# Reading nanobody mutations against a PdaC domain protein

The target is a deacetylase PdaC domain-containing protein from Flavobacteriaceae.

Target sequence: MNIKLAILIVILLAFGCKKKDELSYKPLSFKSEKCADCPKVIVDIFEFNDGNELAKVVNSALKKEVINQLIYDDEIKVSSIEEAISSFKNGYLELKKMYPDETLGWEADIKGSVLYENVDVLSIKLETYIFTGGAHGYSVTRLLNFDKKKNIALENWELFNDPEGFKHFAELKFKIQEDIPQNGTINSTGLMFENDEFYLPNNIGFTKNGLQLIYNQYEVASYADGPMSITLPYAEIRNYLAVEIK

Starting nanobody, numbered sequentially along the chain: QVQLVESGGGLVQAGGSLRLSCAASRRIPSDNPNAWFRQAPGKEREFVAKIGKFPGSTTYGDSVKGRFTISRDNAEYLVYLQMDSLKPEDTAVYYCAAALRPTDDVSVYLFHYWGQGTQVTVSS

The predicted pose of the binder on its target:
């Protein structure tokens, strides 16, 4: 057997094994109609290849989240991203009709990416910017997590076998990072947690560097302070996780 | 669609007090501000008060500052406007409003959801 051919076969086998552990996907893009009085909407996400149960779960969850960020009137059933873009446009047109001289053009920019993947979990990041008037727009990050063995979407409470222990540990690390005295309350330096009590953010996801916790704009601080985040290394939190991470 | 319903309006003597309530048909995220506006006959709709998520996020119109207090009961999906030291100039239809998205502005065209209004009349 030729040594160059043997090396090529080994390389192909290694890539094949890696590909079986990772989902394949393709870009999926949507844009609003261009016109002088139309909102500018751009959705740049992806679609996992059909043919397995996890791909269906992930694609459905991603579509649902994009729809939820774009819809203007939640009484009108919206089942596609195209319909959600139309809903956003209709919201603009209603407001423009009401306030023709004061309504600024609406914008939405939604970008999806794979944040982390191993044999056990998949994390997806969705980054959204929406402008519907005022001095500035509104940005939000959504993190979606999936169990690749069970083929399910994971809620935040499903990430932990000891959620109270994790919350206590996360508070300790958050206070250190944000220069908050350990014997002070969480808002003692000017943050705005409800009831002056630490709570985990709405958005938690896996990264190569650890578990990322993201508080969006307005979640626990003013717009001017921006979003807040902390990444906790897996070595420090492994005992709290319900999902196996090495 | 979210429905907002005001109540608590009526006739009151100058110097008196009223408490307006606004009930939402479903939960509006606490990050989205709630506001009160008012409109007297022949005048444009005027901003009265706004409450956001945080305790320091209340804002008042200059004509009502120190006399009116906005508050929220998140458990009951209620927003209140306590109106004290009422003047004849406070006579108006009072509207409850809510924003679709988080905002720190008070411009009327940033509020998507509106109630039908409740009349407040202050006699001299």
């Amino acid at each position: 057997m030729n040594i160059k051919l043997a090396i090529l076969i080994v390389i192909l086998l290694a890539f094949g094994c890696k590909k079986k552990d990772e989902l394949s996907y393709k870009p999926l893009s949507f844009k609003s109609e261009k016109c002088a009085d139309c909102p500018k909407v751009i959705v740049d996400i992806f679609e996992f290849n059909d043919g397995n149960e996890l791909a269906k779960v992930v694609n459905s969850a991603l579509k649902k989240e994009v729809i939820n960020q774009l819809i203007y009137d939640d009484e009108i059933k919206v089942s596609s991203i195209e319909e959600a873009i139309s809903s956003f446009k209709n919201g603009y047109l209603e407001l423009k009709k009401m306030y023709p001289d004061e309504t600024l053009g609406w914008e939405a920019d939604i970008k999806g990416s794979v944040l982390y993947e191993n044999v056990d979990v998949l994390s997806i990041k969705l980054e959204t910017y929406i402008f519907t008037g005022g001095a500035h727009g509104y940005s939000v990050t959504r993190l979606l997590n999936f169990d690749k063995k069970k083929n399910i979407a994971l809620e935040n409470w499903e990430l932990f076998n000891d959620p109270e222990g994790f919350k206590h540990f996360a508070e300790l690390k958050f206070k250190i990072q944000e220069d908050i005295p350990q014997n002070g309350t969480i808002n003692s330096t000017g943050l705005m947690f409800e009831n002056d009590e630490f709570y985990l953010p709405n958005n938690i996801g896996f990264t190569k560097n650890g578990l990322q916790l993201i508080y969006n704009q307005y979640e626990v601080a003013s717009y001017a302070d921006g979003p807040m985040s902390i990444t906790l290394p897996y070595a420090e939190i492994r005992n709290y996780l319900a999902v196996e991470i090495k | 669609q979210v429905q907002l319903v005001e109540s608590g309006g009526g006739l009151v003597q100058a110097g008196g007090s009223l408490r307006l309530s606004c009930a939402a048909s479903r939960r509006i995220p606490s990050d989205n501000p709630n506001a009160w506006f008012r409109q007297a006959p022949g005048k444009e709709r005027e901003f009265v008060a706004k409450i956001g998520k945080f305790p320091g996020s209340t804002t008042y119109g200059d004509s009502v500052k120190g006399r009116f207090t906005i508050s929220r009961d998140n458990a009951e999906y209620l927003v209140y406007l306590q109106m004290d030291s009422l003047k004849p100039e406070d006579t108006a239809v009072y509207y409850c409003a809510a924003a679709l998205r988080p905002t720190d502005d008070v411009s009327v065209y940033l509020f998507h959801y509106w109630g039908q209004g409740t009349q407040v009349t202050v006699s001299s």

Every structure and outcome here is a computed prediction, not something measured in a lab.

## D105N

Q: Before I order D105N, tell me: is it predicted to hurt binding?

A: No, it is essentially neutral. The mutation removes a negative charge from the binder's CDR3, but the nanobody cannot be placed reliably on the target with either residue, so there are no contacts to interpret. The starting sequence remains the parent, the best design so far.

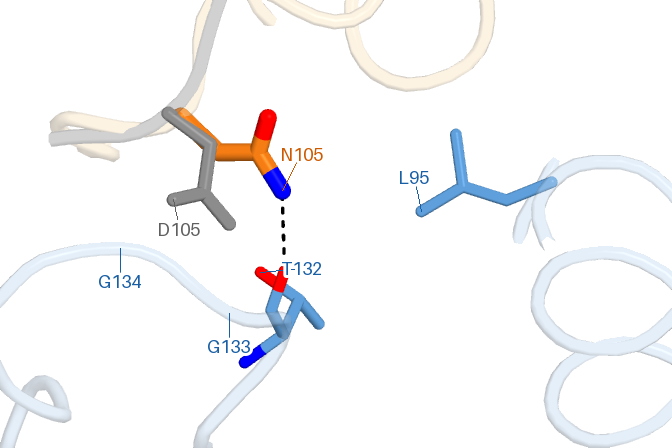
D105N near target L95, T132, G133 and G134, with the old side chain gray, the new one orange and the target's residues blue. These views use one predicted model apiece and draw its polar contacts as dashes; the discussion ignores those that don't recur across predictions.

## P55N

Q: For my report, what is the expected effect of P55N on binding?

A: It is expected to enhance binding greatly. The nanobody now finds a defined position, with N55 in CDR2 resting against target M192 and hydrogen bonding to the backbone of target Y218. Asparagine offers a polar amide that proline lacks, and removing the proline ring may also free the loop to fit. This design becomes the parent.

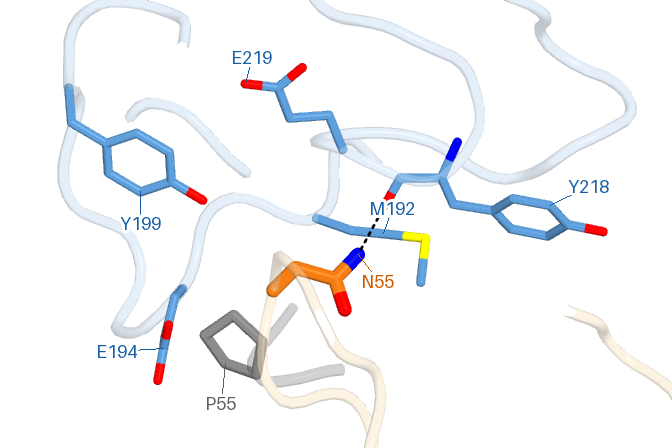
P55N beside target M192, Y218 and E219.

## F54Y/N55S

Q: Is F54Y/N55S a neutral change for predicted binding?

A: No, it is detrimental. In CDR2, F54 lies against target Y218 and E219, whereas Y54 keeps only E219. S55 still meets target M192 but loses the hydrogen bond to the Y218 backbone, perhaps because serine is too short. Either mutation could be responsible, and neither is kept.

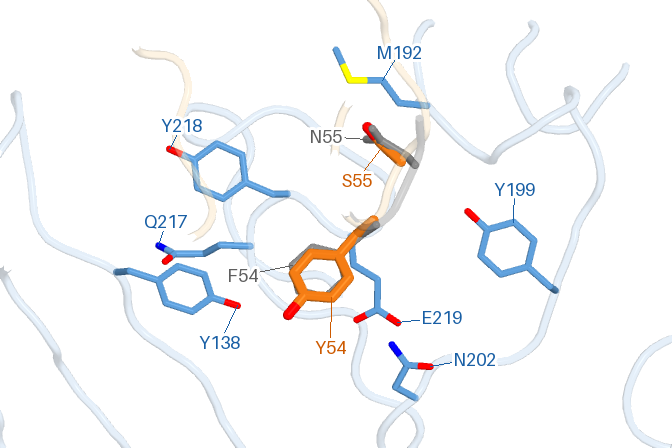
F54Y/N55S with target M192, Y218 and E219.

## F54Y

Q: Before F54Y alone goes on the order sheet, does the prediction say it hurts?

A: Yes, predicted binding suffers. Y54 leaves target Y218 and E219 and only grazes target E194. The added hydroxyl seems to suit this spot poorly, whether through bulk or polarity. F54Y could therefore account for the previous loss without N55S, and F54 stays.

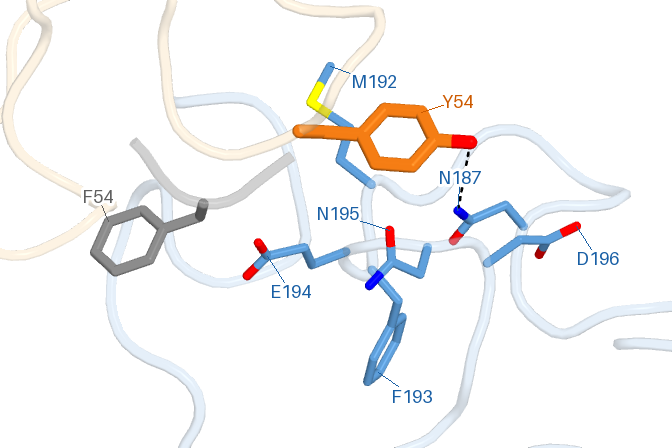
F54Y near target M192, F193 and E194.

## P29I/F111R

Q: Briefly, how is P29I/F111R expected to affect binding?

A: It is expected to diminish binding sharply. In the parent, P29 in CDR1 sits against target I71, and F111 in CDR3 brushes target L95. With both replaced, no dependable binding position emerges. Losing proline's rigidity or bringing a charge near leucine might explain this, but the two cannot be separated. The pair is dropped.

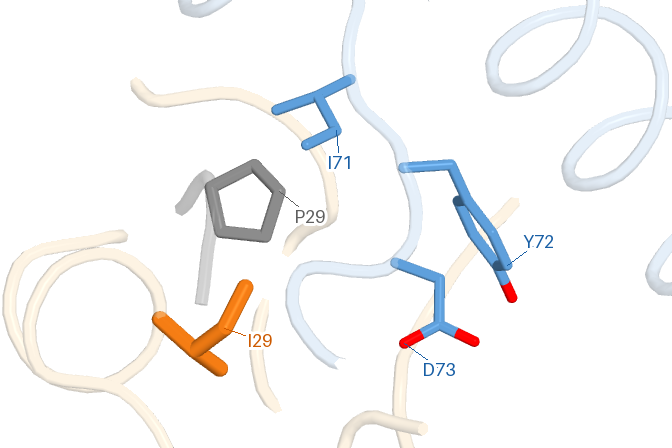
P29I beside target I71, Y72 and D73.

## D104E

Q: Is D104E neutral as far as modelled binding goes?

A: No, it is detrimental. D104 in CDR3 touches target Y218 and hydrogen bonds to it. The longer glutamate keeps both interactions and adds a hydrogen bond to target H136, so the contacts do not explain the loss. The parent retains D104.

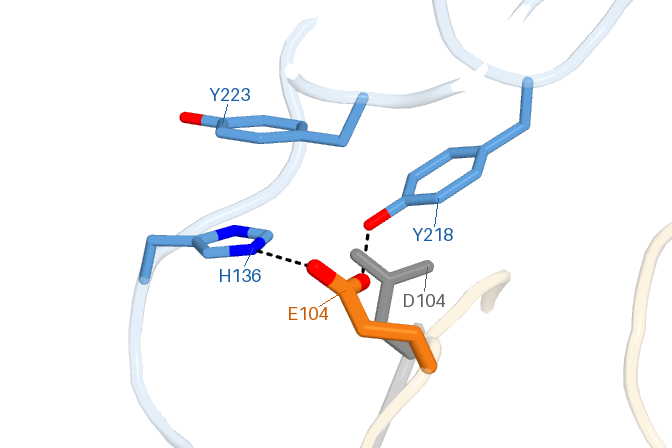
D104E with target H136, Y218 and Y223.

## H112F

Q: Before I order H112F, should I expect it to hurt binding?

A: No, it is predicted to be essentially neutral. H112 in CDR3 contacts target Y72 and L95, and phenylalanine adds target E94. Target Y99 gains hydrogen bonds to binder W114 and the backbones of binder V108 and F111, while losing its packing with V108. These rearrangements bring no clear advantage, so the parent is unchanged.

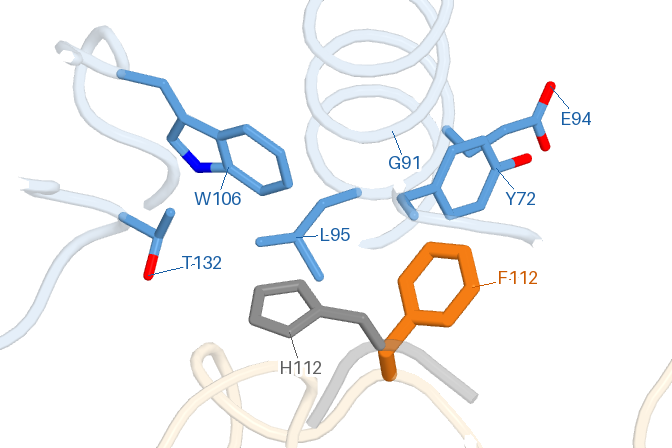
H112F among target Y72, E94 and L95.

## R26G/T103R

Q: A short answer, please: what should R26G/T103R do to binding?

A: It is expected to diminish binding severely. In the parent, R26 in CDR1 lightly touches target D74, and T103 in CDR3 lightly touches target Y218. The double mutant has no trustworthy placement. It removes a positive charge near an acidic loop and adds a long side chain where room may be limited. Either could matter, and both are discarded.

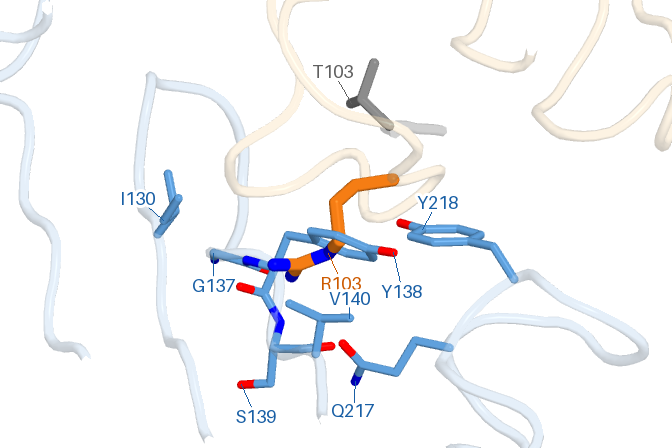
T103R near target Y138, Q217 and Y218.

## Y109L

Q: Does Y109L leave predicted binding unchanged?

A: No, it is detrimental. Leucine at this CDR3 position keeps tyrosine's contacts with target Y99 and E102 and adds L95. Farther away, binder F54 gains contact with target M192 and V220, but N55 loses its hold on M192 and Y218, and framework R72 loses a salt bridge to target E194. The cost may thus come from a shift across the interface. Y109 stays.

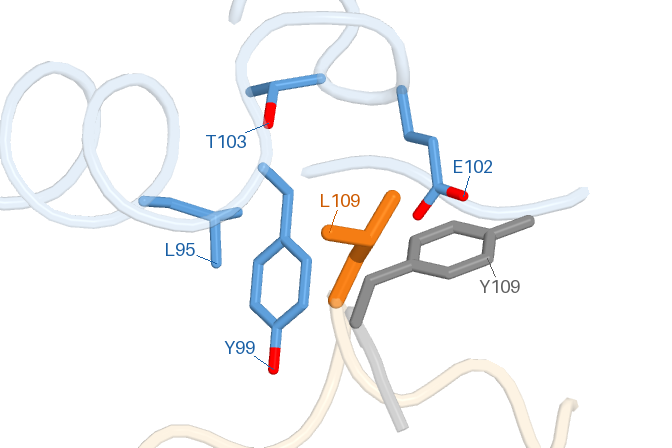
Y109L with target L95, Y99 and E102.

## S30N/H112F

Q: Before I put S30N/H112F on the order sheet, is it predicted to hurt?

A: No, it helps. S30 in CDR1 has no lasting target contact, while N30 hydrogen bonds to the backbone of target I71. F112 keeps target Y72 and L95 and extends to G91, E94 and M98 on the helix. Binder N55 gains a hydrogen bond to the target M192 backbone, and the backbones of binder V108 and F111 bond to target Y99.

Because H112F alone is neutral, S30N appears to make the difference, though it may need F112 alongside it. Both enter the new parent.

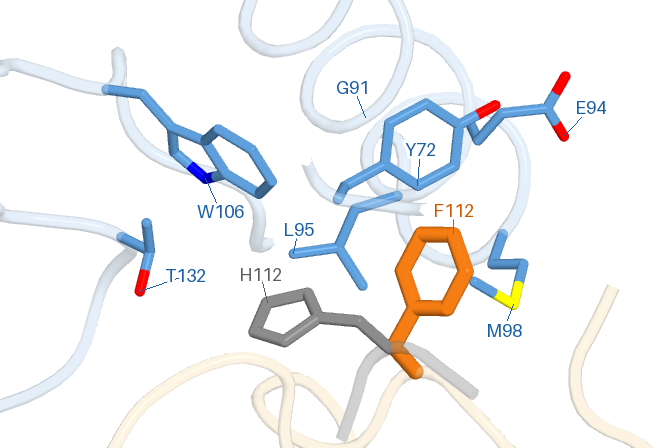
H112F against target Y72, G91, E94, L95 and M98.

## N32G

Q: For my report, what effect is N32G expected to have?

A: It is expected to enhance binding. Neither residue at this CDR1 position keeps in touch with the target, and binder D104 even loses its packing and backbone hydrogen bond with target Y218. The contacts do not account for the gain, although glycine may let the loop adopt a more comfortable shape. The mutation is carried forward.

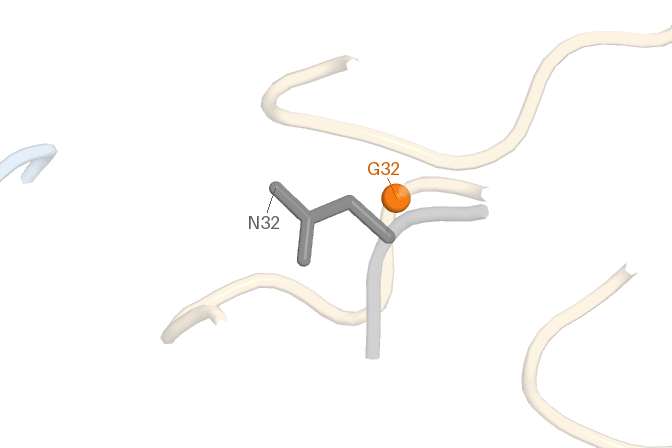
N32G, with no target residue close enough to be drawn.

## F54E/L100Y

Q: Is F54E/L100Y a neutral change in the prediction?

A: No, it is strongly detrimental, and the nanobody no longer settles convincingly on the target. The parent's F54 lies against target Y218 and E219, and its L100 in CDR3 nestles against target Y72 and W106. Glutamate might be repelled by E219, and tyrosine might crowd the leucine's site. With the blame unresolved, neither is kept.

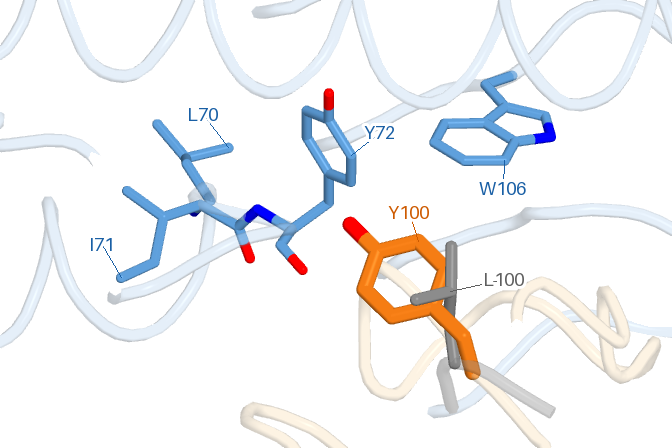
L100Y near target L70, I71, Y72 and W106.

## R26N/L100Y

Q: Before ordering R26N/L100Y, should I expect binding to suffer?

A: Yes, predicted binding suffers badly. In the current parent, R26 forms salt bridges with target D73, D74 and E75, whereas uncharged N26 only skims the last two. Y100 keeps target Y72 and W106, adds I71, F88 and T132, and hydrogen bonds to the L70 and I71 backbones. Binder F111 loses its bond to target Y99.

The lost charge pairing is a plausible cause, but L100Y also appears in the previous design, so its extra contacts do not clear it. The parent stands.

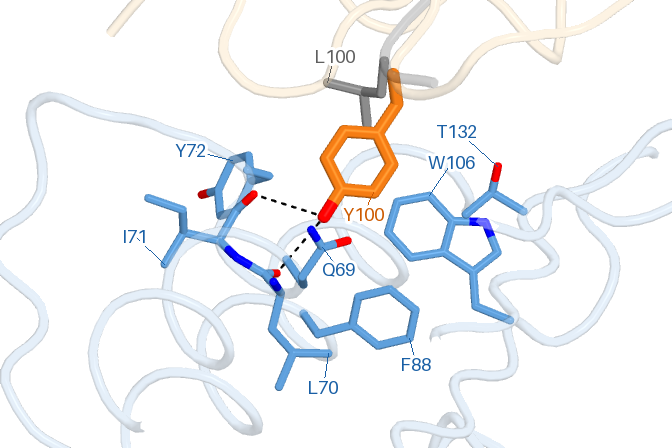
L100Y among target L70, I71, Y72, F88, W106 and T132.

## R101V

Q: What is the expected effect of R101V?

A: It is expected to diminish binding. R101 in CDR3 stretches along target F88 and I130 and hydrogen bonds to the backbone of target Q69. Valine, short and nonpolar, meets target T132 and Y138 instead. Binder D104 regains contact with target Y218 but loses a hydrogen bond to H136, and binder F111 loses its bond to target Y99. The site seems to need arginine's reach and polar tip, so R101 stays.

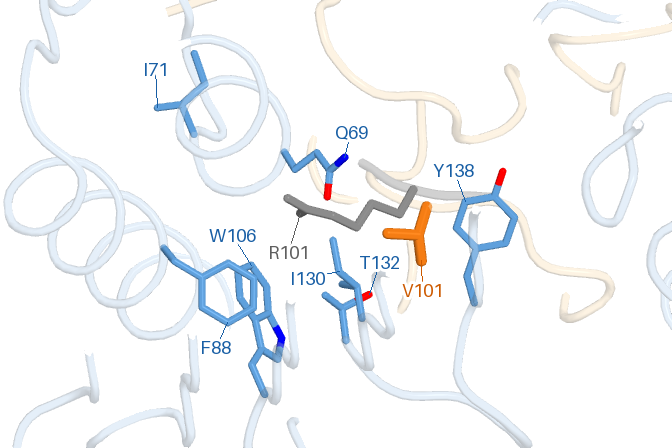
R101V with target Q69, F88, I130, T132 and Y138.

## N55I

Q: Is N55I neutral as far as predicted binding goes?

A: No, it is detrimental. Isoleucine's side chain cannot replace asparagine's hydrogen bond to the target Y218 backbone, and it makes only glancing contact with target M192 and E194. A new contact between binder R101 and target T132 evidently does not compensate. N55 is retained.

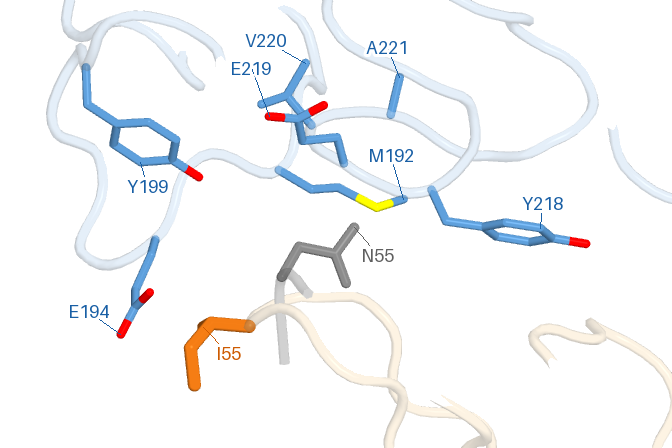
N55I near target M192, E194 and Y218.

## What this target wants from a binder

The best design carries S30N/N32G/P55N/H112F. It is predicted to bind far better than the start, with a confidently modelled interface.

Final sequence: QVQLVESGGGLVQAGGSLRLSCAASRRIPNDGPNAWFRQAPGKEREFVAKIGKFNGSTTYGDSVKGRFTISRDNAEYLVYLQMDSLKPEDTAVYYCAAALRPTDDVSVYLFFYWGQGTQVTVSS

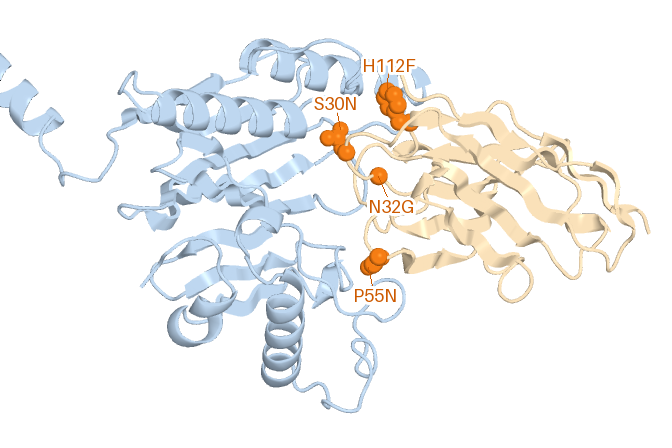
The final complex, with the target pale blue, the binder pale orange and side chains that differ from the start as orange spheres.

In CDR2, the predictions favor an amide at 55 that reaches the target Y218 backbone while touching M192, the clearest single gain. They also favor phenylalanine at 54 against target Y218 and E219. Nearby, framework R72 pairs with target E194.

In CDR1, they favor asparagine at 30, which in the final model bonds to the backbone of target N68 rather than I71, and glycine at 32. Positive R26 complements the target's acidic D73 to E75, though it is never mutated alone.

In CDR3, they favor long, polar-tipped R101, aspartate at 104 by target H136, and tyrosine at 109 against target Y99 and E102. L100 and F112 supply nonpolar contact around target Y72, although F112 brings no gain by itself.

The predictions argue against proline or isoleucine at 55, tyrosine at 54, glutamate at 104, valine at 101 and leucine at 109. The pairs replacing R26, L100 or P29 fare worst, without a single culprit being isolated. Added contacts alone are a poor guide, since several designs gain them and still lose predicted binding.